The binder, a nanobody, covered a mixed surface on a thioredoxin family protein from Campylobacterota: an exposed strand, the helices flanking it and nearby loops, with hydrophobic patches set among lysines and acidic residues. Its CDR3 loop ran along the strand, while CDR1 and the framework met the adjoining surface. All structures and changes in binding were computed, not measured.

Target sequence: MEVNLLKKIIKEKEAIIVYFSGENCSVCKVLQPKIKETIKNNFEKINFLEIKTEDYPLTCGEYSIFSIPTILVFLDGKEFARYGRNISIAQFIQNTSRPYNLLFG

Starting nanobody, numbered sequentially along the chain: EVQLQESGGGLVQAGGSLRLSCAASGSTSGISYWGWYRQAPGKQREVVAVISKGGSTEYVDSVKGRFTISRDNAKNTVYLQMNSLKPEDTAVYYCNVLSDGKFFKIEWGKGTLVTVSS

Folding the sequences together gives this model.
Amino acid sequence: MEVNLLKKIIKEKEAIIVYFSGENCSVCKVLQPKIKETIKNNFEKINFLEIKTEDYPLTCGEYSIFSIPTILVFLDGKEFARYGRNISIAQFIQNTSRPYNLLFG
Amino acid sequence: EVQLQESGGGLVQAGGSLRLSCAASGSTSGISYWGWYRQAPGKQREVVAVISKGGSTEYVDSVKGRFTISRDNAKNTVYLQMNSLKPEDTAVYYCNVLSDGKFFKIEWGKGTLVTVSS
């Protein structure tokens, strides 16, 4: 995903999670299905896009991705939050619920 | 799933032309963007050209005016016409696709080698 296309997608979607990962990242592989399941169960209108950092180094620079996994949450075209490998799913749900309901409610 | 099959790479002299093809199969109806990328030895992979489902195209400056990306919707195939080739164009060329949906999907081809001799 090159920078200009990603910016366009973020602007066009009301809500999207961009998940930066790596090919040889075991934490990324464990966490990714947990994030997807959380979206399905709690935030059905949030889109999801995974970006492998090996494939798109310039995009990592543009969004200041210094470690993986990094979870970027965009609401209404703007970065609402970012999380790293130590993300608490419970805290993620708590933080996201009110802005989500305001946006889609 | 989308499967991508690249073809058309090879050895060519500087000033020559090649046409790369990338045929897509599987669940292709959701594809919103097609891309060509290249990776030269010792360098990072870079975008070469992108075409949207609507036909909008973008190119990296170093290939503008020499390379053309195009689609044949009936064949689910994207092409890269490469003219006026230079030794600097030597790389493995990859196609990819972006499929739209709740869970976006990026899928890559295996690559095809292009070698431009002086």

## Variant 1: four CDR3 positions

The variant with glutamate in place of Leu98, tyrosine in place of both Lys102 and Phe103, and valine in place of Phe104 showed far poorer predicted binding. It could not be placed reliably on the target, so no single substitution could be blamed. Originally, Leu98 had touched the target's Met1, residues 102 and 104 had made backbone hydrogen bonds to its Phe48, and both phenylalanines had covered hydrophobic patches.

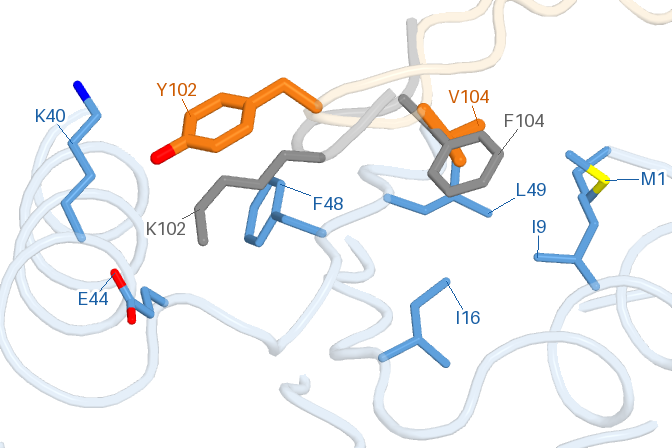
Tyrosine in place of Lys102 and valine in place of Phe104, overlaid on the earlier pose near the target's Glu44, Phe48 and Leu49, with old side chains gray, new ones orange and target residues blue. Throughout, dashed lines are the polar contacts of just the one model drawn; the text counts only contacts that most of the models share.

## Variant 2: position 104

Against the running best, still the starting design, the variant with tryptophan in place of Phe104 lost on predicted affinity. The larger ring kept the target's Ile9, Lys13 and Leu49 and hydrogen-bonded to Asn47, but left Ile16. The binder's Gly101 lost its own bond to Asn47, suggesting that the extra bulk disturbed the loop.

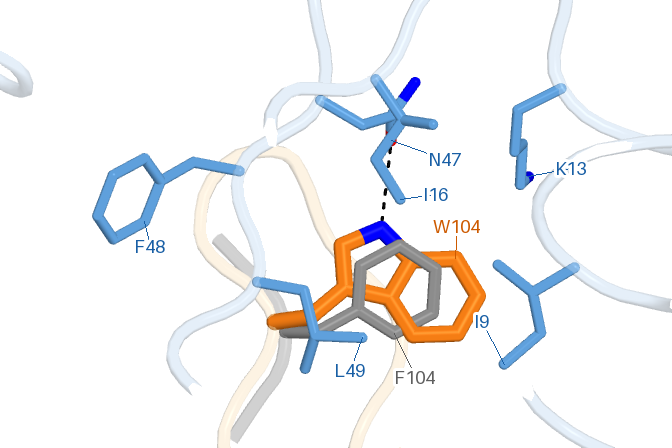
Tryptophan in place of Phe104, beside the target's Ile9, Lys13, Ile16 and Asn47.

## Variant 3: positions 100, 102, 104 and 105

With glutamate in place of Asp100, glutamine in place of Lys102, leucine in place of Phe104 and threonine in place of Lys105, the complex was predicted to be more stable. Glu100 formed a salt bridge with the target's Lys13, which the aspartate had not held. Gln102 extended the lysine's hydrogen bonding from the target's Glu44 backbone to those of Phe43 and Ile46. Leu104 covered less surface but kept the strand pairing, and position 105 stayed out of contact. The polar additions plausibly helped, though none was isolated. This became the running best.

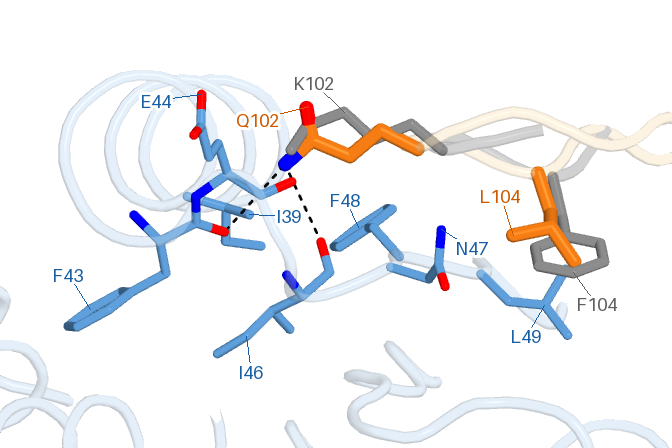
Glutamine in place of Lys102 and leucine in place of Phe104, along the target's Phe43, Glu44, Ile46 and Phe48.

## Variant 4: position 98

Introducing isoleucine in place of Leu98 increased the predicted affinity. Leucine had rested against the target's Ile9, whereas isoleucine only grazed Leu5 and Ile9. Any benefit was probably indirect, as the binder's Tyr33 now met the target's Lys8 and its Val50 met Leu5. The substitution was carried forward.

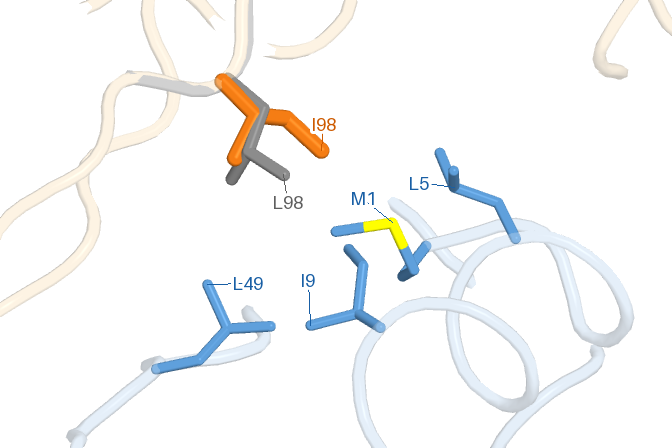
Isoleucine in place of Leu98, near the target's Leu5 and Ile9.

## Variant 5: position 100

The variant with tyrosine in place of Glu100 showed much poorer computed binding. Tyrosine hydrogen-bonded to the target's Glu12 and lay against Lys13, but could not replace the salt bridge. The binder's Gly101 and Gln102 also lost their bonds to the target's Asn47, so the charge pair may have steadied the loop.

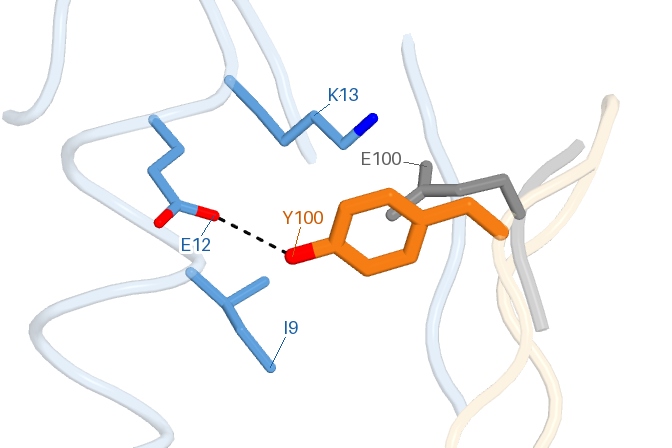
Tyrosine in place of Glu100, beside the target's Glu12 and Lys13.

## Variant 6: position 103

Against the running best, the variant with leucine in place of Phe103 lost heavily on predicted affinity. The ring had sat among the target's Lys36, Ile39, Lys40 and Phe48; leucine reached only Lys36 and Phe48. Hydrophobic character alone was apparently insufficient to fill this site.

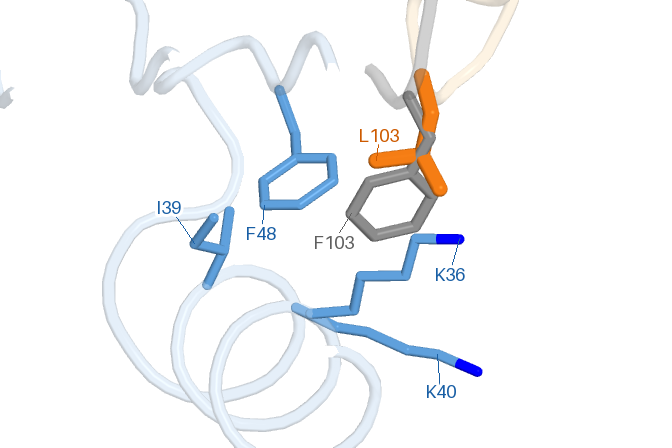
Leucine in place of Phe103, among the target's Lys36, Ile39, Lys40 and Phe48.

## Variant 7: positions 50, 103 and 106

Given threonine in place of Val50, valine in place of Phe103 and leucine in place of Ile106, the modelled complex was far less stable. Thr50 let go of the target's Leu5, Val103 missed Ile39 and Lys40, and Leu106 traded Leu49 and Tyr56 for Met1. The shrinkage at 103 echoed variant 6, but any of the three could have contributed.

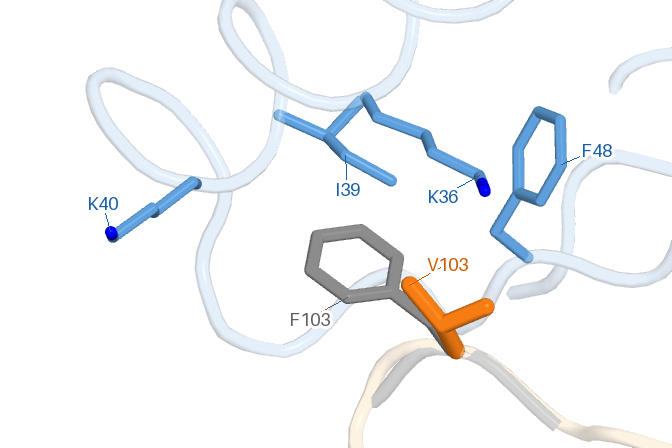
Valine in place of Phe103, facing the target's Lys36, Ile39 and Phe48.

## Variant 8: positions 98, 100, 103 and 104

Introducing leucine in place of Ile98, aspartate in place of Glu100, valine in place of Phe103 and asparagine in place of Leu104 sharply decreased the predicted affinity. No dependable binding arrangement emerged. Removing hydrophobic bulk from both residues beside the target's Phe48 was a plausible cause.

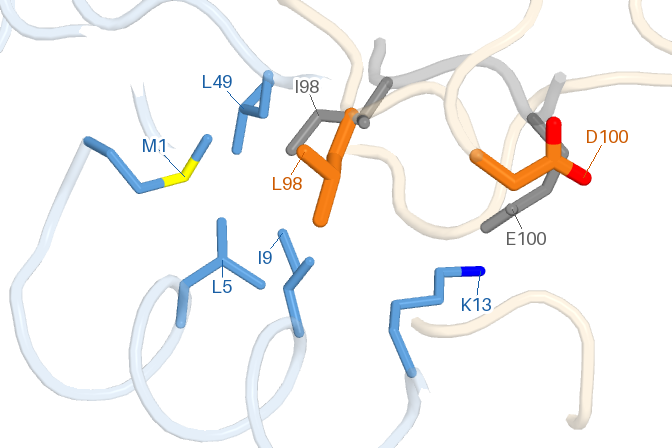
Leucine in place of Ile98 and aspartate in place of Glu100, overlaid on the earlier pose near the target's Ile9 and Lys13.

## Variant 9: position 33

The variant with phenylalanine in place of Tyr33, in CDR1, showed far poorer predicted binding. The ring stayed against the target's helix at Lys8 and Ile9, but lost Leu5 and, lacking a hydroxyl, the hydrogen bond to Glu12. Framework contacts with the target's Asp55, Tyr56 and Pro57 also disappeared, suggesting that the hydroxyl helped orient the binder.

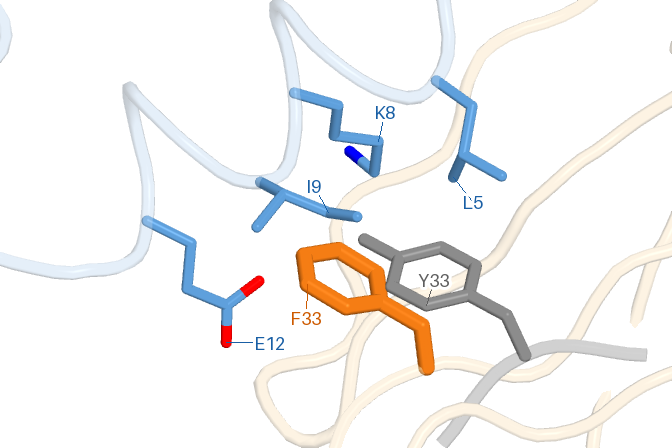
Phenylalanine in place of Tyr33, beside the target's Leu5, Lys8, Ile9 and Glu12.

## Variant 10: position 103

Against the running best, the variant with arginine in place of Phe103 lost by a wide margin on predicted affinity. Its position on the target was uncertain. A positive charge would probably be unwelcome between the target's Lys36 and Lys40, and a poor partner for its Ile39 and Phe48.

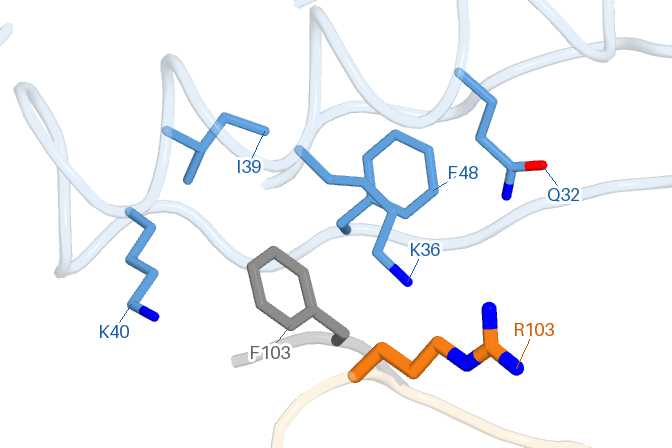
Arginine in place of Phe103, with the target's Lys36, Ile39, Lys40 and Phe48.

## Variant 11: position 104

With phenylalanine in place of Leu104, the complex was predicted to be about as stable as before. The ring added contacts with the target's Ile9, Ile16 and Phe48, while the binder's Gln102 lost its backbone bond to Asn47. These effects may have cancelled, and leucine stayed.

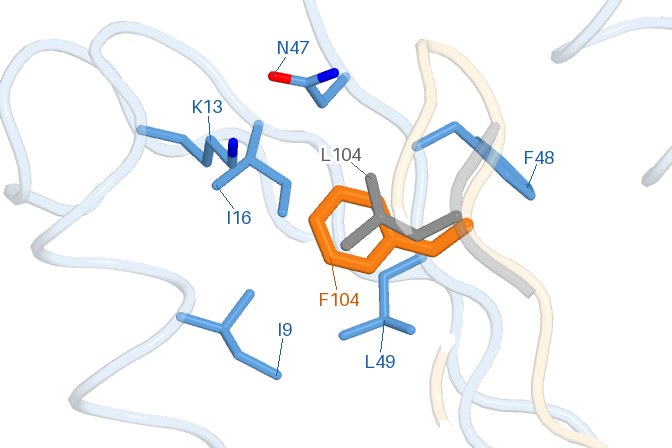
Phenylalanine in place of Leu104, among the target's Ile9, Ile16, Phe48 and Leu49.

## Variant 12: positions 52, 96 and 104

Introducing phenylalanine in place of Ser52, alanine in place of Asn96 and isoleucine in place of Leu104 greatly decreased the computed affinity. Phe52 reached the target's Leu5 and Lys8, possibly displacing the binder's Val50 and Tyr33, which lost those contacts. Ala96 gave up a hydrogen bond to the target's Tyr56, and Ile104 no longer met Lys13. Their effects could not be separated.

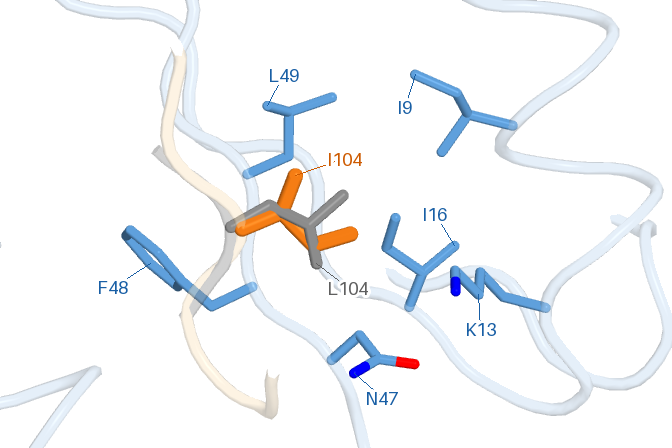
Isoleucine in place of Leu104, near the target's Lys13, Asn47 and Leu49.

## Variant 13: positions 56, 102 and 106

The variant with glutamate in place of Ser56, histidine in place of Gln102 and asparagine in place of Ile106 showed much poorer predicted binding. Glu56 only brushed the target's Lys8, to which serine had hydrogen-bonded, and Asn106 exchanged hydrophobic contact for a bond to Tyr56. His102 merely leaned on the target's Lys40. Losing glutamine's network of bonds to the target backbone was a likely contributor.

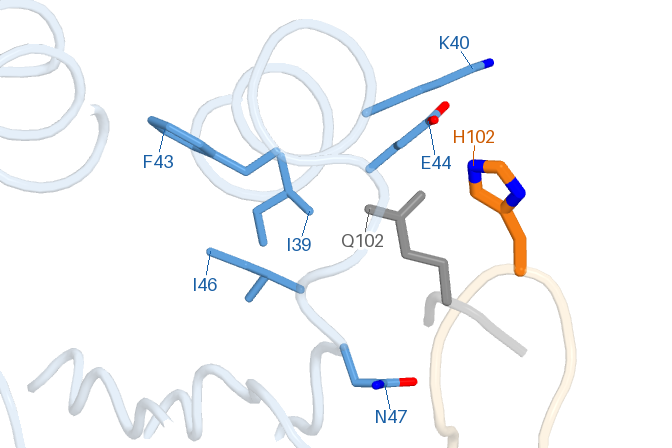
Histidine in place of Gln102, near the target's Lys40, Phe43, Glu44 and Ile46.

## Variant 14: positions 30, 98 and 100

Against the running best, the variant with serine in place of Gly30, leucine in place of Ile98 and aspartate in place of Glu100 roughly tied on predicted affinity. Position 30 remained off the interface, Leu98 met the target's Ile9, and Asp100 kept the salt bridge to Lys13. Charge thus seemed more important than length at 100, and isoleucine's advantage at 98 may have depended on context. Nothing was carried forward.

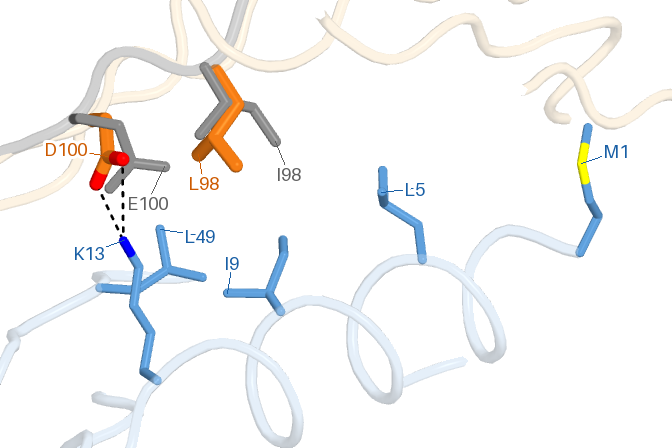
Leucine in place of Ile98 and aspartate in place of Glu100, beside the target's Ile9 and Lys13.

## Variant 15: position 33

With leucine in place of Tyr33, the modelled complex was much less stable. Leucine held none of tyrosine's contacts with the target's helix. The binder shifted, and its Arg45 switched from the target's Asp55 to Glu2, again suggesting that tyrosine anchored the pose.

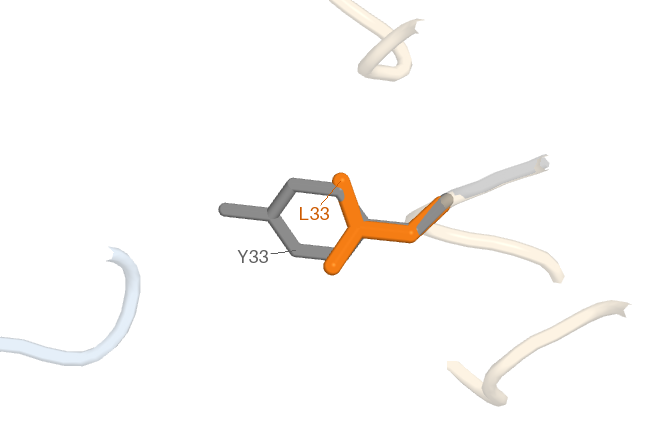
Leucine in place of Tyr33, with the old binder overlaid on the new pose and no target residue near enough to draw.

## Variant 16: positions 56, 58 and 103

Introducing aspartate in place of both Ser56 and Glu58, with leucine in place of Phe103, strongly decreased the predicted affinity. The complex could not be modelled with confidence. Leucine at 103 had been costly alone, so this said little about the two CDR2 positions near the target's Asn4 and Lys8.

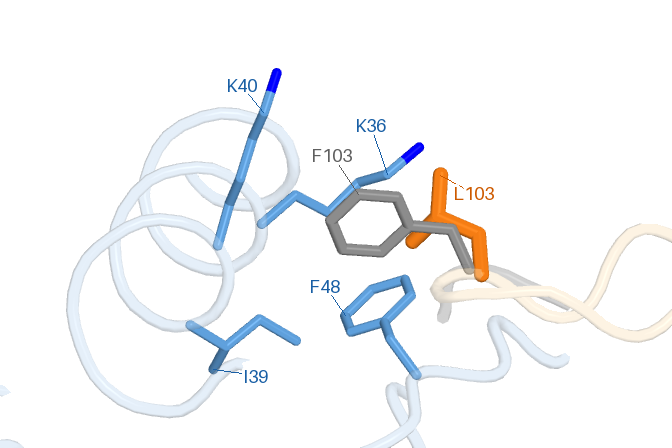
Leucine in place of Phe103, overlaid on the earlier pose by the target's Lys36, Ile39 and Phe48.

## Variant 17: positions 34, 57 and 99

The variant with methionine in place of Trp34 and isoleucine in place of both Thr57 and Ser99 showed better predicted binding. None of these positions held the target before or after, so direct contacts did not explain the gain. The binder's Tyr37 moved from the target's Tyr56 to hydrogen-bond with Glu2, and its Arg45 released Asp55, perhaps reflecting a subtle reseating. All three substitutions entered the running best.

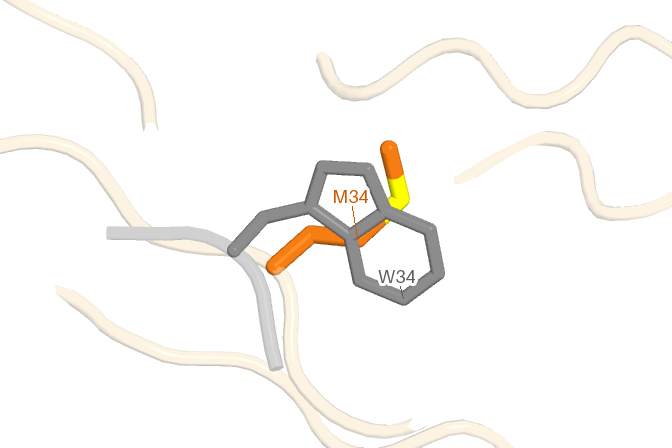
Methionine in place of Trp34, with no target residue near enough to draw.

## Variant 18: positions 33, 101 and 104

Against the running best, the variant with serine in place of Tyr33, serine in place of Gly101 and methionine in place of Leu104 lost heavily on predicted affinity. Ser33 lost the target's Glu12, and Ser101 lost the backbone bond to Asn47, although Met104 preserved the strand pairing. Earlier variants made position 33 a likely culprit, without clearing the others.

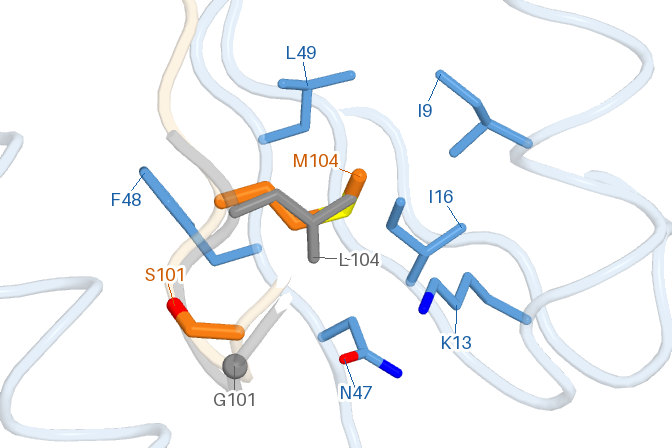
Methionine in place of Leu104 and serine in place of Gly101, near the target's Lys13, Asn47 and Leu49.

## Variant 19: position 33

With aspartate in place of Tyr33, the complex was predicted to be far less stable. Aspartate formed a salt bridge with the target's Lys8, but lost Leu5 and brought a negative charge close to Glu12. The new pairing apparently could not offset the repulsion and the missing ring.

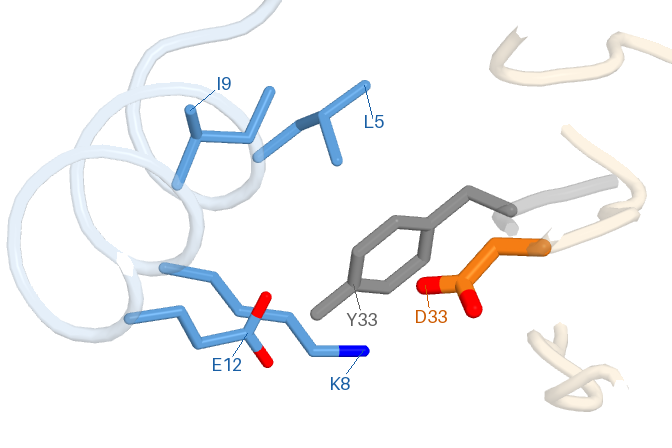
Aspartate in place of Tyr33, near the target's Lys8 and Glu12.

## The resulting design

The best design overall was variant 17, which included the substitutions of variants 3 and 4. Its interface was modelled confidently, and it was predicted to bind far better than the starting nanobody.

Final sequence: EVQLQESGGGLVQAGGSLRLSCAASGSTSGISYMGWYRQAPGKQREVVAVISKGGSIEYVDSVKGRFTISRDNAKNTVYLQMNSLKPEDTAVYYCNVIIEGQFLTIEWGKGTLVTVSS

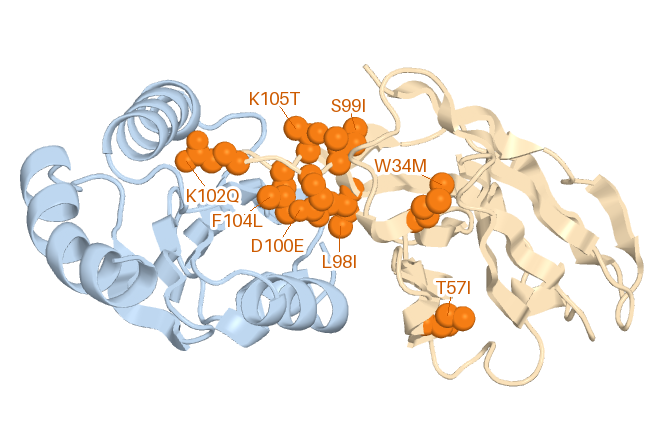
The final complex, with the target pale blue, the binder pale orange and side chains that differ from the start as orange spheres.

The predictions favored a binder whose CDR3 paired with the target's strand at Phe48 and Asn47, supported by two aromatic anchors. Phe103 filled the site formed by the target's Lys36, Ile39 and Phe48, while Tyr33 offered a ring to its Leu5 and a hydroxyl to its Glu12. The binder's position 100 favored an acid facing the target's Lys13, and position 104 accepted leucine or phenylalanine. Glutamine at 102, bonding to the target's loop backbone, and isoleucine at 98 also featured, though glutamine was never tested alone and isoleucine's edge was less consistent.

The predictions argued against smaller or positively charged residues at 103, any of the tested replacements for Tyr33, tyrosine at 100 and tryptophan at 104. Added contacts rarely paid when they came at the expense of those anchors or of the loop's backbone hydrogen bonds.